# Nanobody substitutions against an mRNA interferase

The nanobody covers a surface of its target, an mRNA interferase, built mostly from strands and loops, where nonpolar side chains lie among charged ones.

Target sequence: MIRRGEIYYADLSPVKGSEQGGIRPVLIIQNDIGNKFSPTVIVAAVTAKIQKAKLLTHVEVKSSKKGLNKNSVILLEQIRTIDKQRLTDRVTVLDKKVMKEVDNSLKISLSLVTF

Starting nanobody sequence: EVQVVESGGGLVQPGGSLRLSCAASGFSSSIIVVFMAWYRQAPGNQHERVAIISLSGITRYRDSVKGRFTISRDNAKNTGYLQMNSLKSEDTAVYYCATIADSESMNDYFKEYWGQGTQVTVSS

Predicted complex (target, then binder):
Amino acid sequence: MIRRGEIYYADLSPVKGSEQGGIRPVLIIQNDIGNKFSPTVIVAAVTAKIQKAKLLTHVEVKSSKKGLNKNSVILLEQIRTIDKQRLTDRVTVLDKKVMKEVDNSLKISLSLVTF
Amino acid sequence: EVQVVESGGGLVQPGGSLRLSCAASGFSSSIIVVFMAWYRQAPGNQHERVAIISLSGITRYRDSVKGRFTISRDNAKNTGYLQMNSLKSEDTAVYYCATIADSESMNDYFKEYWGQGTQVTVSS
């Protein structure tokens, strides 16, 4: 079962414009009721590209032996609904501390809080 | 040096079968090939992805080949295969193997390595 906070490799092709596309890691941000019963999931893009201008919607994740093998950025301004069939192998599960940062960045990205 | 080499192409009649092979070599022992894919290009057309397989064997196919083509891989040999059955004239194209592997760069997750292609011609 797919759960919120898990990272999968996903096939996001084809894409348009400045969207994050191709085969890449994605973070599951959908609630677990949706993850169980919906044919789709809501994901945030994950990139290894380090950007000098950090946004409040970015969450940095250090590489680890059991996690992502590169220092990465979760891009909470780049969220997408995809069919579950676009997901392939599970990579890791983010810990609660990182998911709290993700939650805050999601609220900022969606204008649900002031900062 | 990483090398990706396709084989198994040829001329076949409609309804026939071919099995393409993709041998990937030259990776350091720490590099994992996470996906193998087959693309094709007919004259005047853009490349289109035909099939892809993940490290654990999860597959996706272009709708026009579902039920006729089967992708597989041998992880120990870094070799991929495309079994093509019930071939049609519209399957005529150069077929390319693409391997998607861990990038050695810390700024990219994956790097794609492409073969030079093998011709498949379906003609009576």

All structures and outcomes here are computed predictions, with no experimental check. Residues are numbered sequentially along each chain, not by an antibody scheme. Each round makes a substitution in the parent sequence, the best binder so far, and is compared with it.

## Round 1: Tyr109Phe

Q: What happens when Tyr109Phe removes a hydroxyl from the binder's CDR3?

A: The variant ranks better and becomes the parent sequence. Tyrosine rests against the target's Pro25, Thr47, Ala48, Leu68 and Lys70 and hydrogen-bonds to Ser72. Phenylalanine gives up that bond, keeps the packing and adds target Val46, suggesting that this largely nonpolar pocket prefers a plain ring.

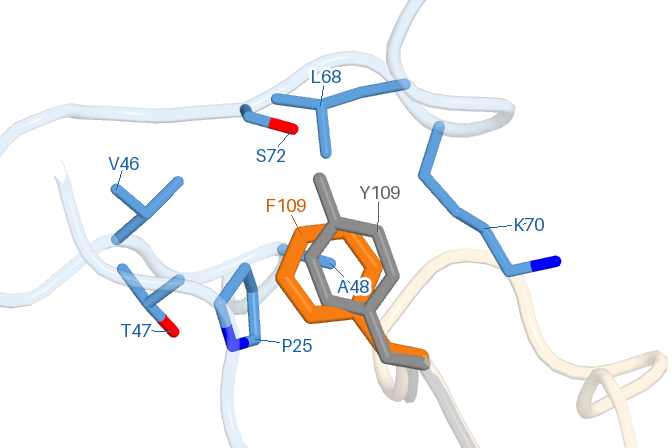
Tyr109Phe, with the old side chain gray, the new one orange, and target Pro25, Val46, Thr47, Ala48, Leu68, Lys70 and Ser72 blue. Throughout, dashed lines are the polar contacts of just the one model drawn; some don't hold up in repeat predictions, and the text doesn't count them.

## Round 2: Phe109Leu

Q: How does Phe109Leu, an aliphatic replacement for the ring, fare?

A: It ranks far worse. Phenylalanine sits among the target's Pro25, Val46 and Leu68, whereas the leucine variant cannot be placed reliably on the target. Hydrophobicity alone is apparently not enough.

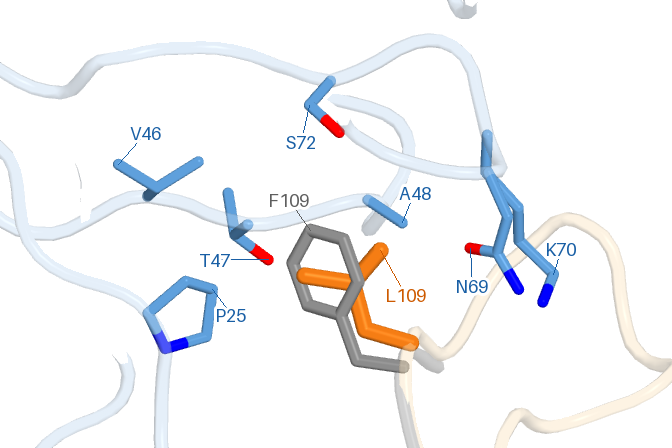
Phe109Leu among target residues including Pro25, Val46 and Lys70.

## Round 3: Ser105Trp

Q: What does the added bulk of Ser105Trp do in CDR3?

A: It is predicted to destabilize the complex. Serine only grazes target Lys70 in the parent sequence, and so does tryptophan. The large ring gains no packing, but the contacts do not explain the decline.

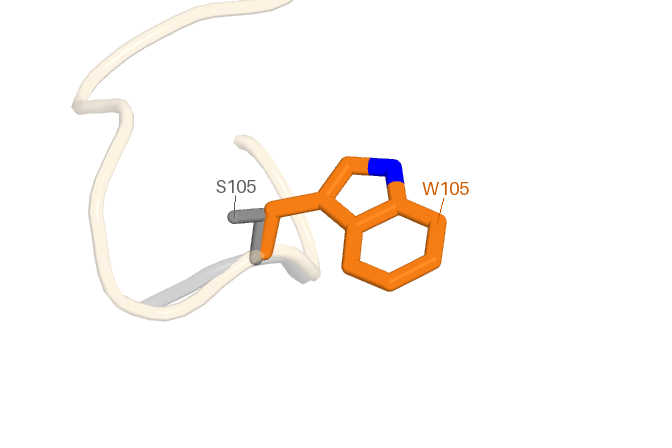
Ser105Trp, with no target residue near enough to draw.

## Round 4: Ser103Asp

Q: What follows when Ser103Asp adds a negative charge to CDR3?

A: The design ranks far worse. Ser103 has a backbone hydrogen bond with target Lys70, while the aspartate variant has no dependable binding mode. A nearby lysine does not guarantee a salt bridge, and local loop geometry may matter more.

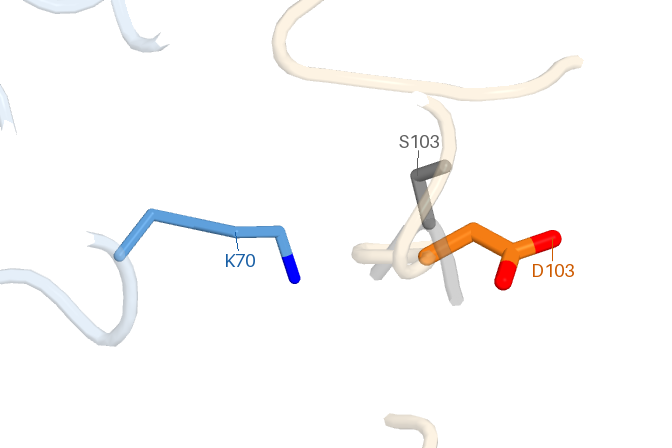
Ser103Asp laid onto the parent's pose, beside target Lys70.

## Round 5: Ser54Asp

Q: How does the same exchange fare in CDR2, as Ser54Asp?

A: It is predicted to destabilize the complex greatly. Serine's hydrogen bond to target Asp89 gives way to contact between like charges, which probably repel. The binder shifts and makes some new contacts, but its Ser56 loses its hydrogen bonds to Asp89, and its Phe35 leaves target Thr88.

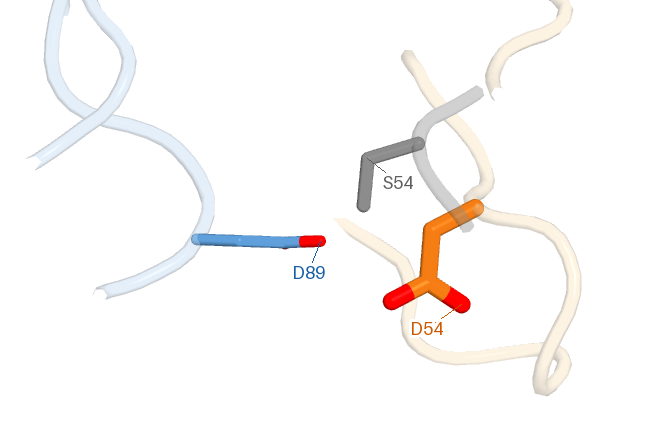
Ser54Asp beside target Asp89.

## Round 6: Phe109Ser

Q: What is the effect of a small polar side chain, in Phe109Ser?

A: The variant ranks far worse, and its position on the target is uncertain. Serine is presumably too small to replace the ring's packing against the target's Pro25, Val46 and Leu68.

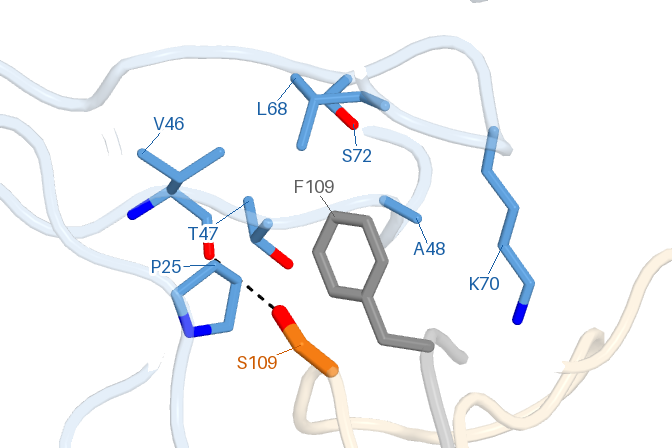
Phe109Ser with target residues including Pro25, Leu68 and Ser72.

## Round 7: Ile52Trp

Q: What comes of enlarging a CDR2 side chain with Ile52Trp?

A: The design ranks worse. Isoleucine brushes the target's Asp11 and Ile23, while tryptophan presses against Asp11 and Thr88. The binder's Arg60 and Asp108 trade their salt bridges, to target Asp11 and Lys49 respectively, for backbone hydrogen bonds. The ring may crowd its surroundings more than its packing repays.

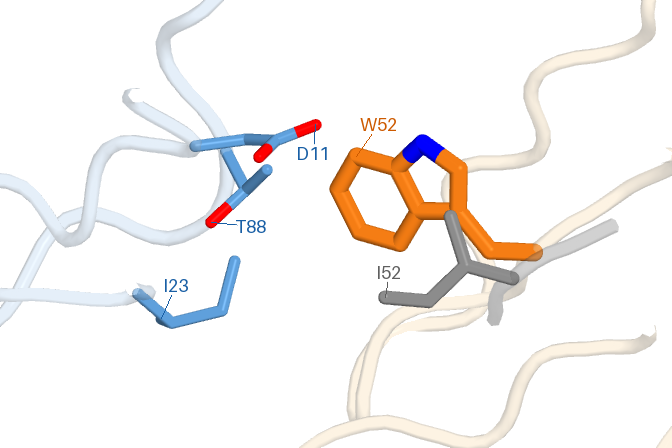
Ile52Trp with target Asp11, Ile23 and Thr88.

## Round 8: Asn107Asp

Q: How does CDR3 respond when Asn107Asp turns an amide into an acid?

A: The substitution is predicted to destabilize the complex. Asparagine lies against target Ile50, but aspartate only skims Ala48, Lys49 and Ile50. A charge may suit that nonpolar neighbor poorly, even though binder Asp108 gains a backbone hydrogen bond with target Lys70.

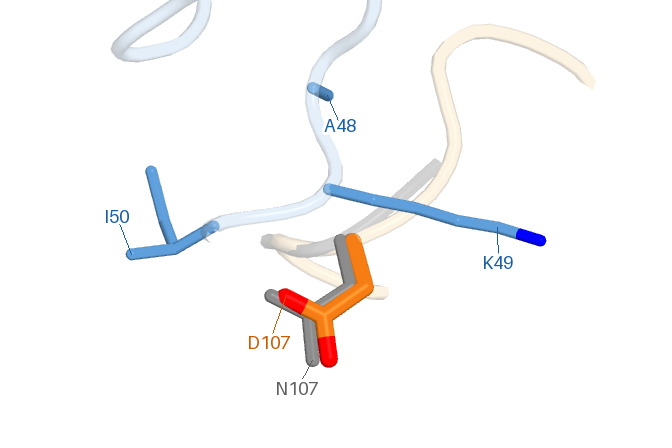
Asn107Asp near target Ala48, Lys49 and Ile50.

## Round 9: Leu55Asp

Q: What does Leu55Asp, from nonpolar to acidic, do in CDR2?

A: It ranks about the same, and the parent sequence stays. Leucine hardly reaches target Asp89, and aspartate makes no lasting contact, which may explain the tolerance. Among other shifts, binder Arg60 exchanges its salt bridge with target Asp11 for a hydrogen bond to the backbone of target Leu87, so losing that bridge is not always costly.

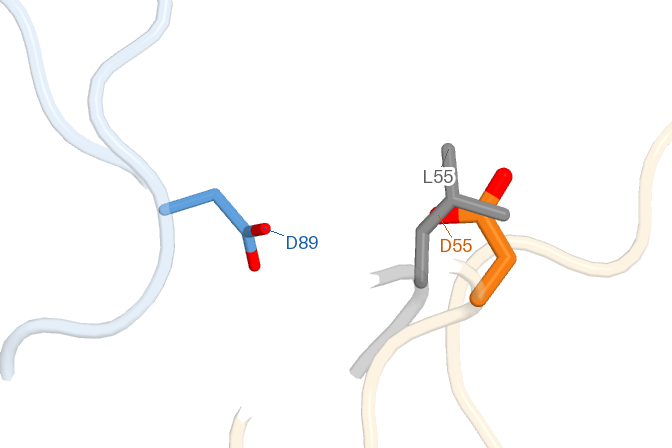
Leu55Asp near target Asp89.

## Round 10: Phe109Asp

Q: What happens when Phe109Asp replaces the ring with a carboxylate?

A: The design ranks far worse, with no convincing placement on the target. The ring's contacts around target Pro25 and Val46 are presumably lost, and burying a charge there would carry a high desolvation cost.

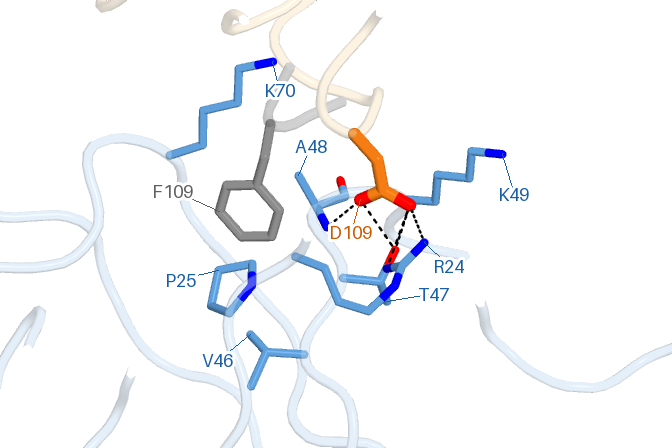
Phe109Asp with target residues including Arg24, Pro25, Val46 and Lys49.

## Round 11: Ser54Phe

Q: How does an aromatic ring fare in CDR2, through Ser54Phe?

A: It ranks far worse, leaving the binding arrangement unresolved. Phenylalanine's side chain cannot reproduce serine's hydrogen bond to target Asp89. Together with Ser54Asp, this suggests a need for a small hydrogen-bond donor.

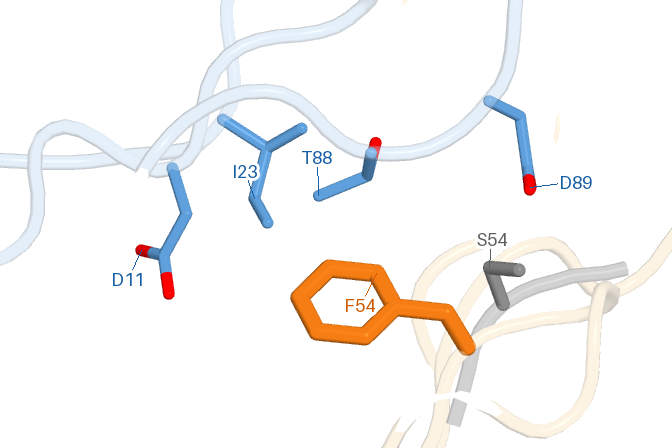
Ser54Phe with target Asp11, Ile23, Thr88 and Asp89.

## Round 12: Phe109Gln

Q: What about a neutral amide, as in Phe109Gln?

A: This variant ranks far worse and yields no trustworthy complex. Glutamine is flexible and polar, and probably cannot match the broad, flat surface that phenylalanine offers the target's Pro25, Leu68 and their neighbors.

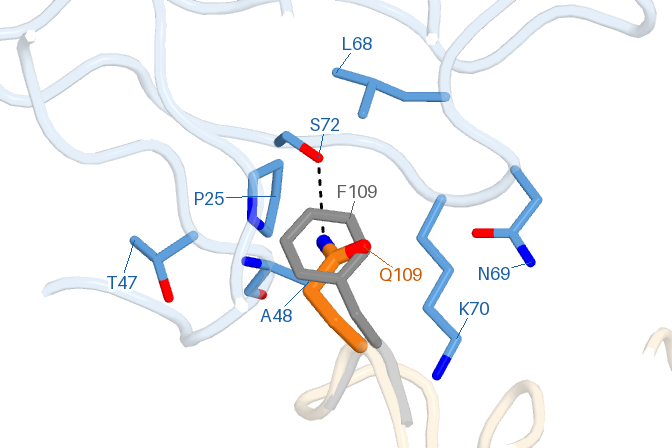
Phe109Gln with target residues including Pro25, Leu68 and Lys70.

## Round 13: Asn107Trp

Q: What results when Asn107Trp brings a large ring into CDR3?

A: It is predicted to destabilize the complex substantially. Packing moves from target Ile50 to Lys49, and binder Asp108 swaps its salt bridge with Lys49 for a backbone hydrogen bond with target Lys70. Both replacements of Asn107 reduce contact with Ile50, suggesting that this fit matters.

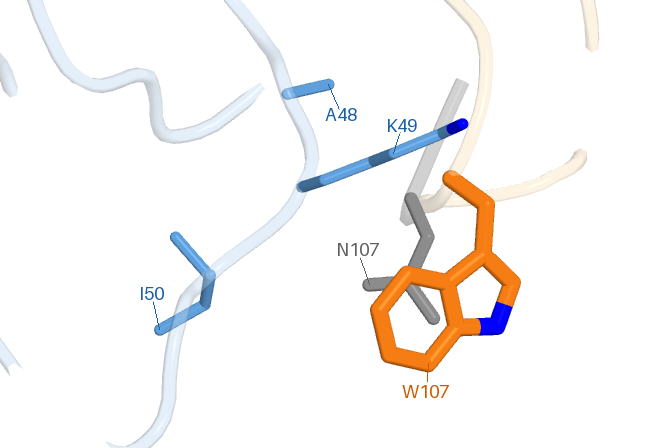
Asn107Trp near target Ala48, Lys49 and Ile50.

## Round 14: Ser103Tyr

Q: How does Ser103Tyr, which carries the hydroxyl on a ring, compare?

A: It ranks far worse. The parent's backbone hydrogen bond with target Lys70 cannot be followed in the variant, whose placement is doubtful. With both aspartate and tyrosine disfavored, this stretch of CDR3 seems to need a small, neutral residue.

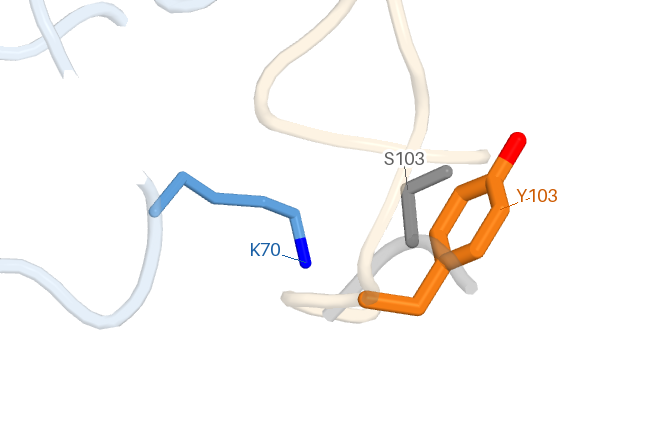
Ser103Tyr laid onto the parent's pose, beside target Lys70.

## Round 15: Asp108Glu

Q: What does lengthening a CDR3 acid with Asp108Glu do?

A: It is predicted to stabilize the complex and joins Phe109 in the parent sequence. Aspartate forms a salt bridge with target Lys49, whereas glutamate only lightly touches Ala48 and Lys70. These contacts do not account for the gain.

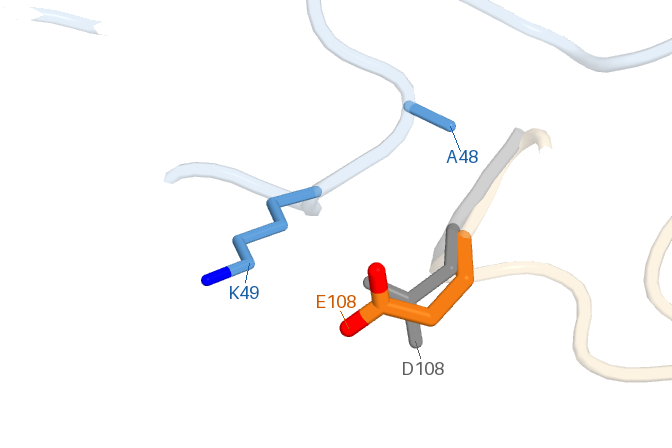
Asp108Glu near target Ala48 and Lys49.

## Round 16: Ile58Lys

Q: What happens when Ile58Lys adds a positive charge to CDR2?

A: The design ranks better, and Lys58 is carried forward. Both side chains lean on target Thr88. Lysine's hydrocarbon stem can preserve that packing, while its charge may complement nearby target Asp89, although no salt bridge appears.

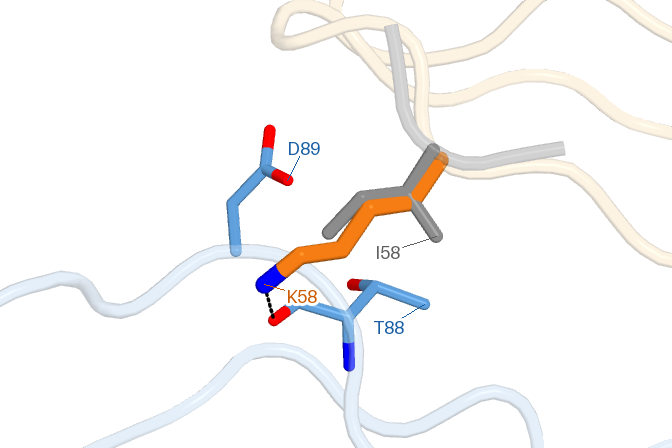
Ile58Lys beside target Thr88 and Asp89.

## Round 17: Ile100Val

Q: What is the effect of trimming a carbon from CDR3 with Ile100Val?

A: The variant ranks far worse. Isoleucine just reaches target Ile23, and valine has no consistent target contact. So small a change hardly explains the drop, though Ile100 might help support the loop's shape.

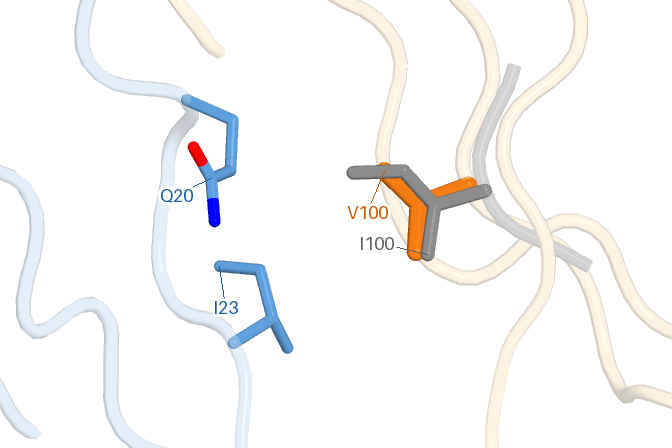
Ile100Val near target Gln20 and Ile23.

## Round 18: Val34Arg

Q: How does a long, charged side chain fare in CDR1, with Val34Arg?

A: It ranks better and enters the parent sequence. Valine sits against target Tyr9, while arginine only grazes Tyr9 and Asn69. Binder Glu112 also loses a hydrogen bond to the backbone of target Gly21, so the contacts leave the improvement unexplained.

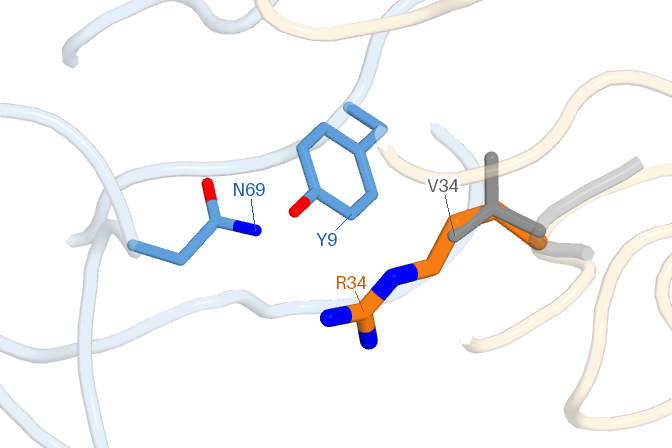
Val34Arg near target Tyr9 and Asn69.

## Val34Arg/Ile58Lys/Asp108Glu/Tyr109Phe

The best design of the series combines these substitutions. It ranks far better than the start, and its interface is predicted with confidence.

Final sequence: EVQVVESGGGLVQPGGSLRLSCAASGFSSSIIVRFMAWYRQAPGNQHERVAIISLSGKTRYRDSVKGRFTISRDNAKNTGYLQMNSLKSEDTAVYYCATIADSESMNEFFKEYWGQGTQVTVSS

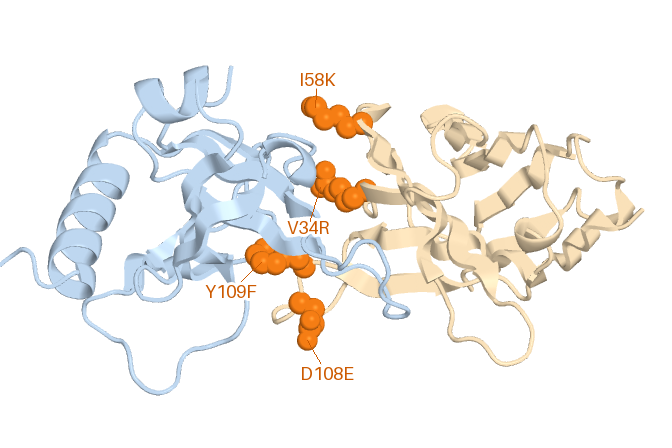
The final complex, target pale blue and binder pale orange, with side chains that differ from the start as orange spheres.

## What this target wants from a binder

In CDR3, the predictions favor phenylalanine at binder position 109, seated among the target's Pro25, Val46, Thr47, Ala48, Leu68 and Lys70. Tyrosine ranks lower, and every nonaromatic replacement tried ranks far lower. They also favor keeping Ile100, Asn107 and the small serines at 103 and 105, both of which form backbone hydrogen bonds with target Lys70 in the final model.

In CDR2, they favor small hydrogen-bond donors, Ser54 and Ser56, facing target Asp89, with Lys58 against target Thr88. The binder's Phe35 and Phe110 cover target Tyr9 and Ile23, and its Arg49 and Arg60 pair with target Asp11, though no round varies these positions. Binder Glu108 and Arg34 are preferred for reasons the contacts do not reveal.

The predictions disfavor losing the ring at binder position 109, shortening Ile100, placing acids or bulky rings at 54, 103 or 107, and adding tryptophan at 52 or 105.